# An antibody Fv against a DUF4911 domain

An arginine reaches out from a β-strand of the target, a DUF4911 domain-containing protein from Thermaceae, with aromatic side chains for neighbours. An antibody Fv is modelled against this face and altered step by step. All structures here are computer predictions, and each outcome is calculated from the modelled interface rather than measured.

Target sequence: MRVLFVEGKDGEALRRLARSFPHPYRLFYRPEQGLYLLEVWAYTPEVEAAAAGLEGVRAWSFELLEEGQRVS

Starting design: VH: EVQLVQSGAEVKKPGESLKISCKGSGYTFTNYPISWVRQMPGKGLEWMGFIYSYLGLINYAPSFQGQVTISADKSISTAYLQWSSLKASDTAMYYCARESPPNYSSGYDSWGQGTLVTVSS VL: DIQMTQSPSSLSASVGDRVTITCRASQSIEDELAWYQQKPGKAPKLLIYAASSLHSGVPSRFSGSGSGTDFTLTISSLQPEDFATYYCQQEVYGPSTFGQGTKVEIK

Here is the predicted structure of the unmutated complex.
Amino acid sequence: MRVLFVEGKDGEALRRLARSFPHPYRLFYRPEQGLYLLEVWAYTPEVEAAAAGLEGVRAWSFELLEEGQRVS
Amino acid sequence: EVQLVQSGAEVKKPGESLKISCKGSGYTFTNYPISWVRQMPGKGLEWMGFIYSYLGLINYAPSFQGQVTISADKSISTAYLQWSSLKASDTAMYYCARESPPNYSSGYDSWGQGTLVTVSS
Amino acid sequence: DIQMTQSPSSLSASVGDRVTITCRASQSIEDELAWYQQKPGKAPKLLIYAASSLHSGVPSRFSGSGSGTDFTLTISSLQPEDFATYYCQQEVYGPSTFGQGTKVEIK
Repeated sequence: MRVLFVEGKDGEALRRLARSFPHPYRLFYRPEQGLYLLEVWAYTPEVEAAAAGLEGVRAWSFELLEEGQRVS
Repeated sequence: EVQLVQSGAEVKKPGESLKISCKGSGYTFTNYPISWVRQMPGKGLEWMGFIYSYLGLINYAPSFQGQVTISADKSISTAYLQWSSLKASDTAMYYCARESPPNYSSGYDSWGQGTLVTVSS
Repeated sequence: DIQMTQSPSSLSASVGDRVTITCRASQSIEDELAWYQQKPGKAPKLLIYAASSLHSGVPSRFSGSGSGTDFTLTISSLQPEDFATYYCQQEVYGPSTFGQGTKVEIK
């Protein structure tokens, strides 16, 4: 399953992004970087375009592994 | 079915090291954060931190930062909580818990049975 | 950090009573709140997620309400098996936090 990650300083903006879609999500805080990390359990053109519309964020997708080795 | 099985009760002395474990089964271990929760005798629940093995992400509650180490061994689907030097005030029940599947938005839907750690001279 | 404050710390009630427990967050957490039940010697059990959604297998006498900072867990008609300690929890972002707990005792 492929997920979308979005990283940025504005946790409220990331939460609003995630809640605008019916997809499950997780939101993490990374204290060392002072950034929020959003994980959306959907990778669709609509979600990707919405993420691209946010200022000051970095977005990428990743395939969740079955139990085992992590992809880097 | 999702199961979290913790290591057995420990009786230790102040200054000793300890590493307790939480083994997950019935799901893809690396895809779900595992949190550690402390409950001191007669007290409430305290969130200690989590590990999300897939991302290599580890967060600690401020009061536990530098006090414990959270880690995992992905090859055996096991999370760990570790002290380098135990104190009497570390006497507590320690739970591991898995974050709910993403379709439930929040909460811990699966908990380990707990590991009682007793630290006394 | 977001502080979670429960009220009351304890209460005594009889079987059949309506019980209300409140939880207040120090900042808005929208609806990202969970409620747990814990009996002595047992791990906590998820009751309510997303402030008002009933977890699978939880009796319908449990309900949750609220958004923003003020939340309520209600037991419409207390049963003998409901004597326990109840905790609220948030983990929207930042360090996750639990309320201090509310012990529901037999009167």

Numbering runs sequentially along each chain, without an antibody numbering scheme. Residues marked VH or VL belong to the binder, and all others to the target.

## The central strand and the neighbouring helix

What happens when VH F50I is paired with VL G94Y? VH Phe50 rests against Phe28, while VL Gly94 has no consistent partner. The variant scores below the starting design and is dropped. Its pose is too uncertain to read contacts from. Losing an aromatic partner for Phe28 or crowding the space at the glycine could each be responsible.

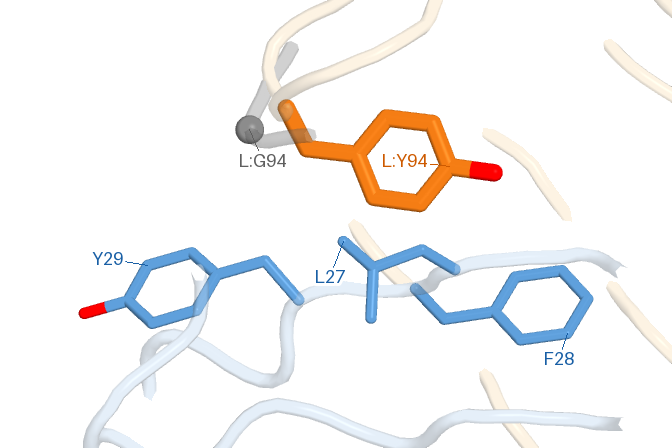
VL G94Y near the target's Leu27, Phe28 and Tyr29, with the old side chain gray, the new one orange and target residues blue. The close-ups each come from a single predicted structure, whose polar contacts are dashed; the description keeps to bonds found in a majority of the models.

How do VH Y54K and VL Y93L fare together? VH Tyr54 covers Phe5, Phe62 and Leu64, and VL Tyr93 leans on Arg15. The variant scores about level with the start, which stays in place. The lysine keeps only Leu64, while the leucine settles among Gly11, Glu12, Leu27 and Tyr36. Packing lost at one site may be recovered at the other.

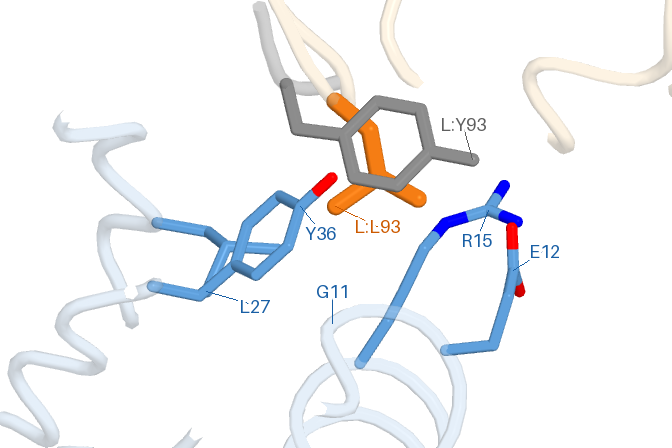
VL Y93L with the target's Gly11, Glu12, Arg15, Leu27 and Tyr36.

What does VH N59Y do alone? VH Asn59 hydrogen-bonds to the backbone of Tyr29 and touches Pro31. This variant scores below the start and is discarded. No reliable pose emerges, but a bulky ring plausibly cannot stand in for a short amide so close to the target's backbone.

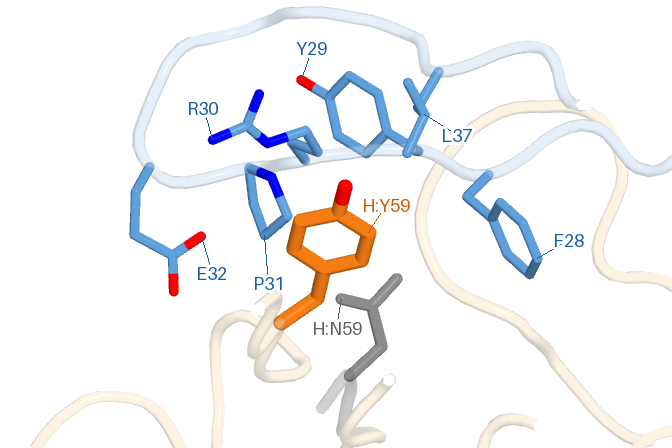
VH N59Y beside the target's Tyr29, Arg30 and Pro31.

What follows from removing two charges with VH E99Q and VL E30Q? VH Glu99 only grazes Arg26 and Phe28. VL Glu30 touches Arg15 and forms a salt bridge with Arg19, but lies near the like-charged Glu12. The score hardly moves, and neither change is kept. VH Gln99 remains peripheral, and VL Gln30 hydrogen-bonds to Arg19. Relief from repulsion may offset the lost salt bridge.

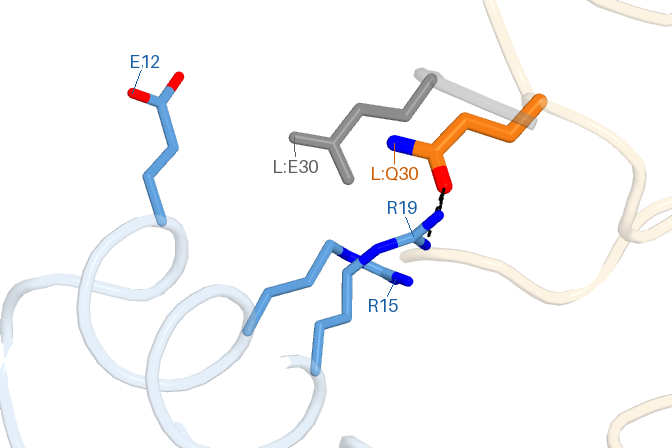
VL E30Q with the target's Glu12, Arg15 and Arg19.

## Around Arg26 and Arg30

How does the interface respond to VH N31Y with VH Y32D? VH Asn31 touches Leu64 and hydrogen-bonds to the backbone of Leu65, while its own backbone bonds to Arg26. VH Tyr32 just brushes Arg26 and Trp41. The variant scores above the start and becomes the best design so far.

In a shifted pose, VH Tyr31 keeps the Arg26 bond and lies against Phe62 and Leu64, and VH Asp32 forms a salt bridge with Arg26. VH Pro101 and VH Asn103 also reach Trp41. A ring on a hydrophobic patch and an acid beside an arginine both make chemical sense, though their contributions cannot be separated.

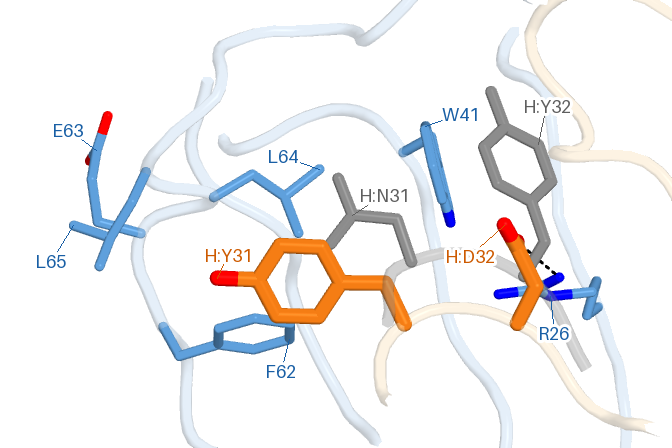
VH N31Y and VH Y32D among the target's Arg26, Trp41, Phe62, Leu64 and Leu65.

What comes of VH L57D? VH Leu57 lies against Phe28 and Arg30. The variant scores above the best design so far and replaces it. The aspartate forms a salt bridge with Arg30, suggesting that pairing this charge is worth more than covering it with a hydrophobic group. Elsewhere, VL Asp31 gains a salt bridge with Arg15, and VL Glu30 loses its own with Arg19.

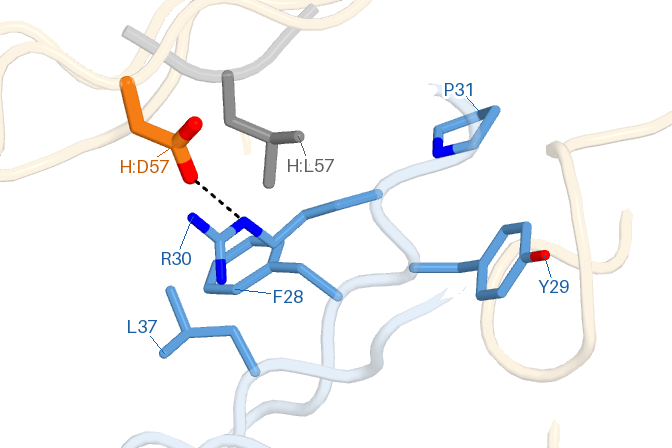
VH L57D with the target's Phe28 and Arg30.

What is the effect of VH G26L with VH S100H? VH Gly26 skims Gln69 and Val71, and the backbone of VH Ser100 hydrogen-bonds to Arg26. The result scores far below the best design so far and is set aside. The leucine finds no stable partner, the histidine loses the Arg26 bond, and VH Pro102 leaves Tyr25. Either change might distort its loop, and the contacts alone do not account for so large a drop.

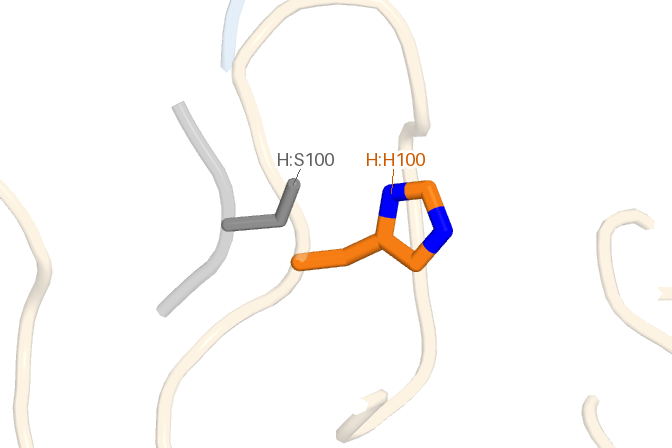
VH S100H, with no target residue close enough to be drawn.

Where do VH S100A and VL P95I lead? VH Ser100 holds Arg26 through its backbone, and VL Pro95 touches Tyr29 and Pro31. This pair scores above the best design so far, and both changes are carried forward. The alanine preserves the backbone bond, which needs no hydroxyl, and the isoleucine retains Tyr29. The pose shifts, bringing VH Tyr31 onto Phe62, VH Tyr54 onto Phe5 and VH Leu55 onto Leu37, while a few other contacts lapse. The gain may come from this reseating.

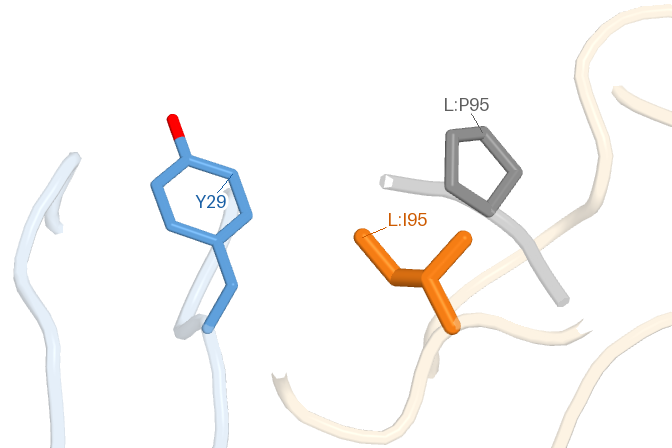
VL P95I beside the target's Tyr29, with the old binder laid onto the new pose.

## The hydrophobic patches and their charged borders

What do two leucines, VH Y54L and VH A100L, bring? VH Tyr54 sits on Phe5 and Phe62, and VH Ala100 makes the backbone bond to Arg26. The variant scores on a par with the best design so far and is not adopted. VH Leu54 covers both phenylalanines, while VH Leu100 gives up the bond. Some packing on Trp41 goes too, and VH Tyr31 gains a bond to the Leu65 backbone. The bond from VH position 100 thus appears dispensable here.

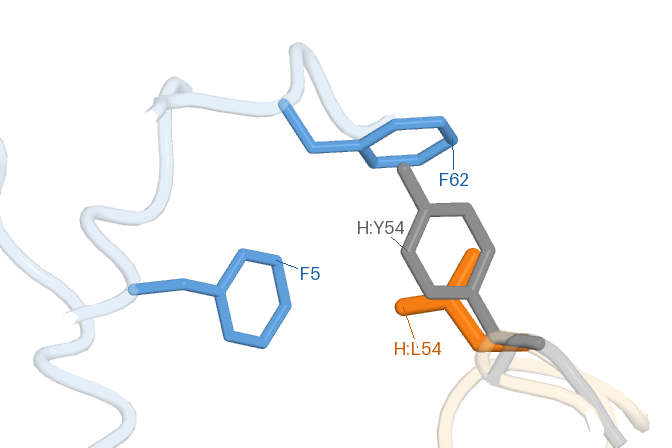
VH Y54L with the target's Phe5 and Phe62.

How does the design take VH Y31H with VL Y93S? VH Tyr31 contacts Arg26, Phe62 and Leu64. VL Tyr93 now nestles among Gly11, Leu27, Phe28, Tyr29 and Tyr36, hydrogen-bonding to Glu12 and, backbone to backbone, to Tyr29. The variant scores far below the best design so far and is rejected.

The histidine keeps its predecessor's partners, but the serine holds only Phe28 and the backbone bond. VL Asp31 also loses a salt bridge with Arg19. The emptied pocket is the likelier cause, although the histidine may contribute.

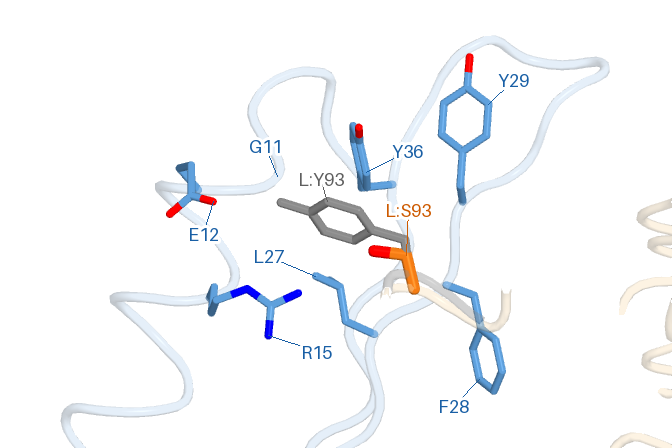
VL Y93S among the target's Gly11, Glu12, Leu27, Phe28, Tyr29 and Tyr36.

What does VH D57V do by itself? VH Asp57 lies against Arg30 and pairs with its charge. The variant scores below the best design so far, so the aspartate stays. Valine still touches Arg30 but cannot form a salt bridge, and VL Tyr93 loses its bond to Glu12. Together with the leucine comparison, this points to charge as the useful feature here.

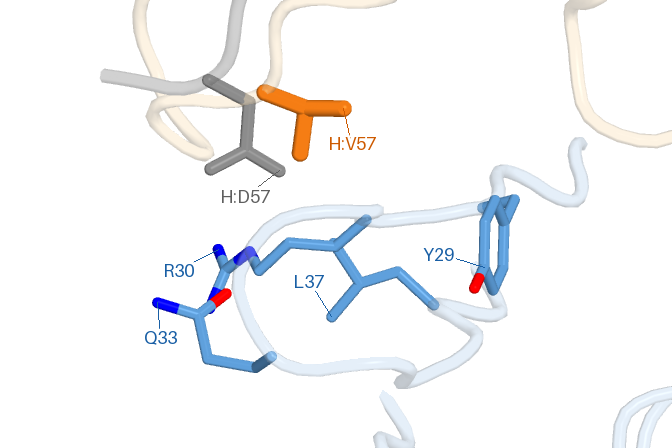
VH D57V near the target's Tyr29, Arg30 and Leu37.

What results from combining VH Y31W, VH Y54N and VL E30S? VH Tyr31 contacts Arg26, Phe62 and Leu64, VH Tyr54 covers Phe5 and Phe62, and VL Glu30 pairs with Arg19 near Glu12. The trio scores much the same as the best design so far and is not retained. Tryptophan keeps Arg26 and Leu64, asparagine scarcely reaches the phenylalanines, and serine hydrogen-bonds to Arg19. These positions seem accommodating, though opposing effects could be cancelling.

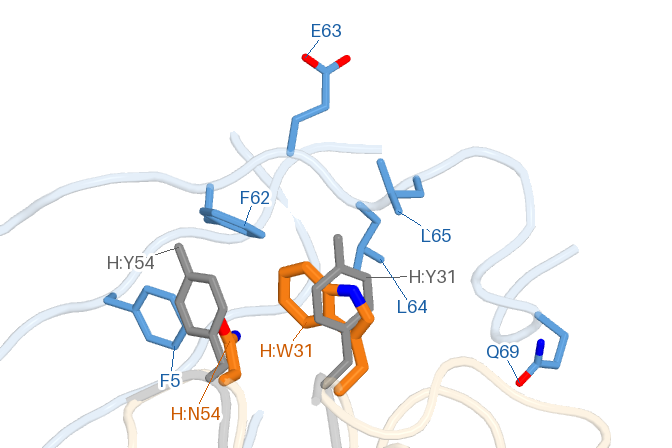
VH Y31W and VH Y54N with the target's Phe5, Phe62 and Leu64.

## From Trp41 across the sheet

How does VH N103Y compare? VH Asn103 touches Pro24 and Trp41. The variant scores about even with the best design so far, and the asparagine remains. The tyrosine keeps Trp41 and exchanges Pro24 for Met1, so its extra bulk apparently just trades one contact for another.

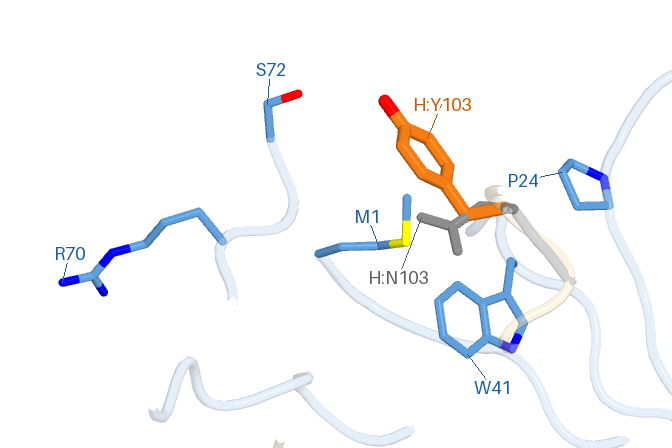
VH N103Y with the target's Met1, Pro24 and Trp41.

What happens with VH Y54Q, VH E99S and VL E30N together? VH Tyr54 rests on Phe5 and Phe62, VH Glu99 grazes Arg26, and VL Glu30 sits between attraction to Arg19 and repulsion from Glu12. The variant scores above the best design so far and takes its place.

The glutamine keeps Phe62, while the serine and asparagine make only glancing contact with the target. New hydrogen bonds run from VH Tyr31 to the backbone of Leu65 and from VH Arg98 to that of Arg70. These bonds, or the removal of two poorly placed acids, may explain the gain, but no single change can be credited.

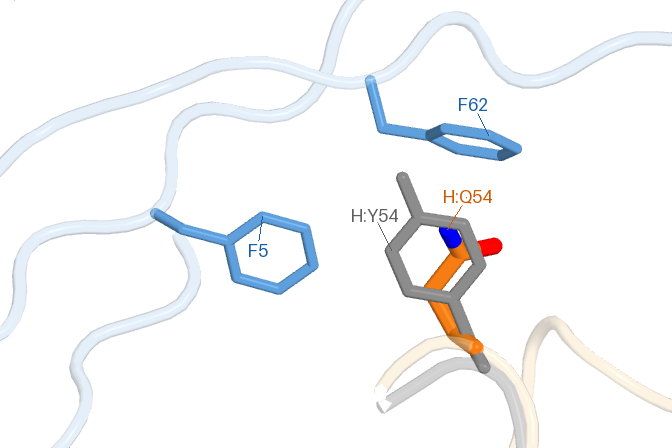
VH Y54Q beside the target's Phe5 and Phe62.

What difference does VH Y31I make? VH Tyr31 lies on Phe62 and Leu64 and hydrogen-bonds to Arg26 and the Leu65 backbone. The variant scores alongside the best design so far, which keeps its tyrosine. Isoleucine retains the packing and the Arg26 bond and adds Trp41. The Leu65 bond disappears, as do those from VH Tyr52 to Arg26 and VH Arg98 to Arg70. Added packing may compensate, and a ring seems optional here.

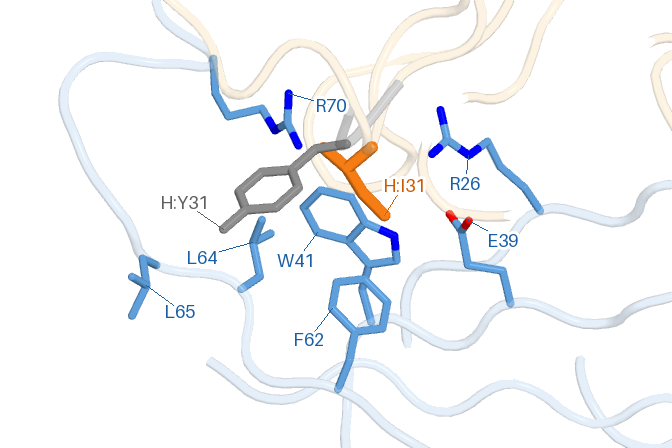
VH Y31I among the target's Arg26, Trp41, Phe62, Leu64 and Leu65.

How do VH Y27G, VH Y31L and VH L55H fare as a set? VH Tyr27 touches Arg70, VH Tyr31 contacts Arg26, Phe62, Leu64 and Leu65, and VH Leu55 covers Phe5 and Leu37. They score far below the best design so far and are dropped.

The pose moves, and the glycine loses Arg70. The leucine packs much as isoleucine does but lacks the backbone bond to Arg26, which VH Tyr52 also releases. The histidine puts a more polar group against Phe5 and Leu37. A loosened loop and a weaker predicted hold on Arg26 are plausible causes.

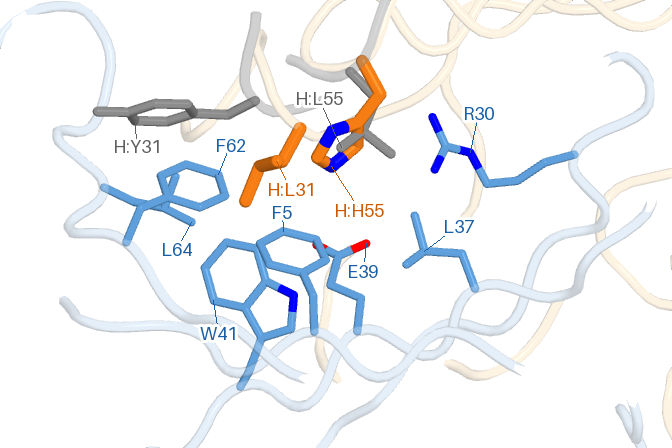
VH Y31L and VH L55H with the target's Phe5, Leu37, Trp41, Phe62 and Leu64.

What about VH D57L with VL G94K? VH Asp57 pairs with Arg30, and VL Gly94 now makes a backbone-to-backbone hydrogen bond with Leu27. The variant scores far below the best design so far and is not kept. In a shifted pose, the leucine touches Phe28 and Arg30, and the lysine lies against Arg26 and Phe28. The salt bridge and backbone bond both vanish, along with some packing on Trp41. Placing a positive charge beside Arg26 probably adds to the cost.

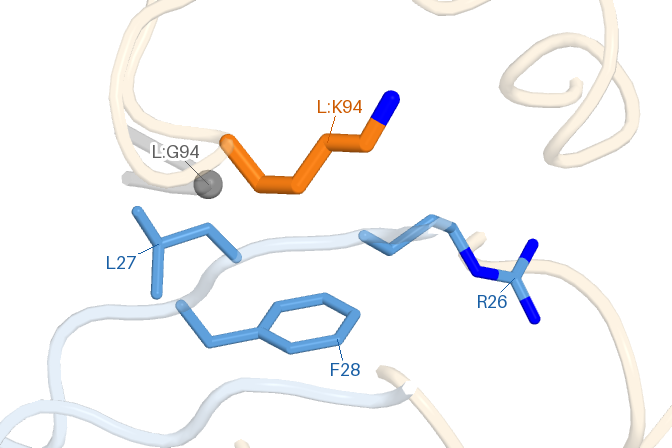
VL G94K near the target's Arg26, Leu27 and Phe28.

## What the target wants

The best design overall carries VH N31Y, Y32D, Y54Q, L57D, E99S and S100A, with VL E30N and P95I. It scores far above the start, and its interface is predicted with confidence.

Final design: VH: EVQLVQSGAEVKKPGESLKISCKGSGYTFTYDPISWVRQMPGKGLEWMGFIYSQLGDINYAPSFQGQVTISADKSISTAYLQWSSLKASDTAMYYCARSAPPNYSSGYDSWGQGTLVTVSS VL: DIQMTQSPSSLSASVGDRVTITCRASQSINDELAWYQQKPGKAPKLLIYAASSLHSGVPSRFSGSGSGTDFTLTISSLQPEDFATYYCQQEVYGISTFGQGTKVEIK

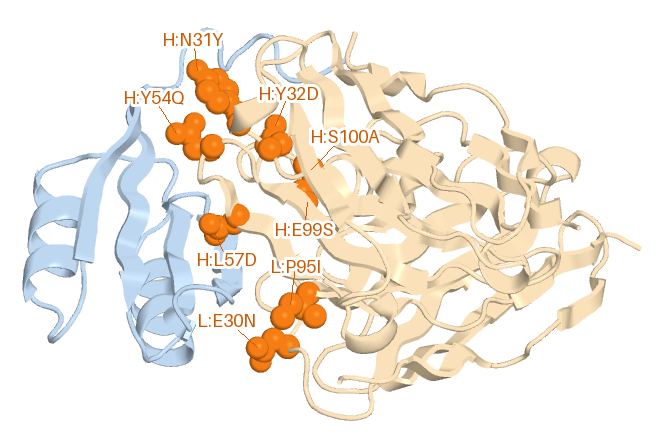
The whole final complex, with the target pale blue, the binder pale orange and side chains that differ from the start as orange spheres.

The predictions favor acids facing the central strand's arginines: VH Asp57 for Arg30, the best-supported choice, and VH Asp32 for Arg26. They also favor nonpolar cover for the sheet, with VH Pro33, VH Phe50 and VH Tyr52 on Phe28, tyrosine or isoleucine at VH 31 on Phe62 and Leu64, and VH Leu55 on Phe5 and Leu37. VH Pro101 and VH Pro102 cover Trp41.

Along the strand's backbone, the favored residues are a short amide at VH 59, a glycine at VL 94 and a large side chain at VL 93, where tyrosine fills the pocket by Leu27 and Tyr36. VH 54, VH 99, VH 103 and VL 30 appear more permissive.

The models argue against a bulky ring at VH 59 or a hydrophobic residue at VH 57. On evidence from combined changes only, they also discourage shrinking VL 93, enlarging VL 94, replacing VH Gly26 or VH Tyr27, and putting histidine at VH 100.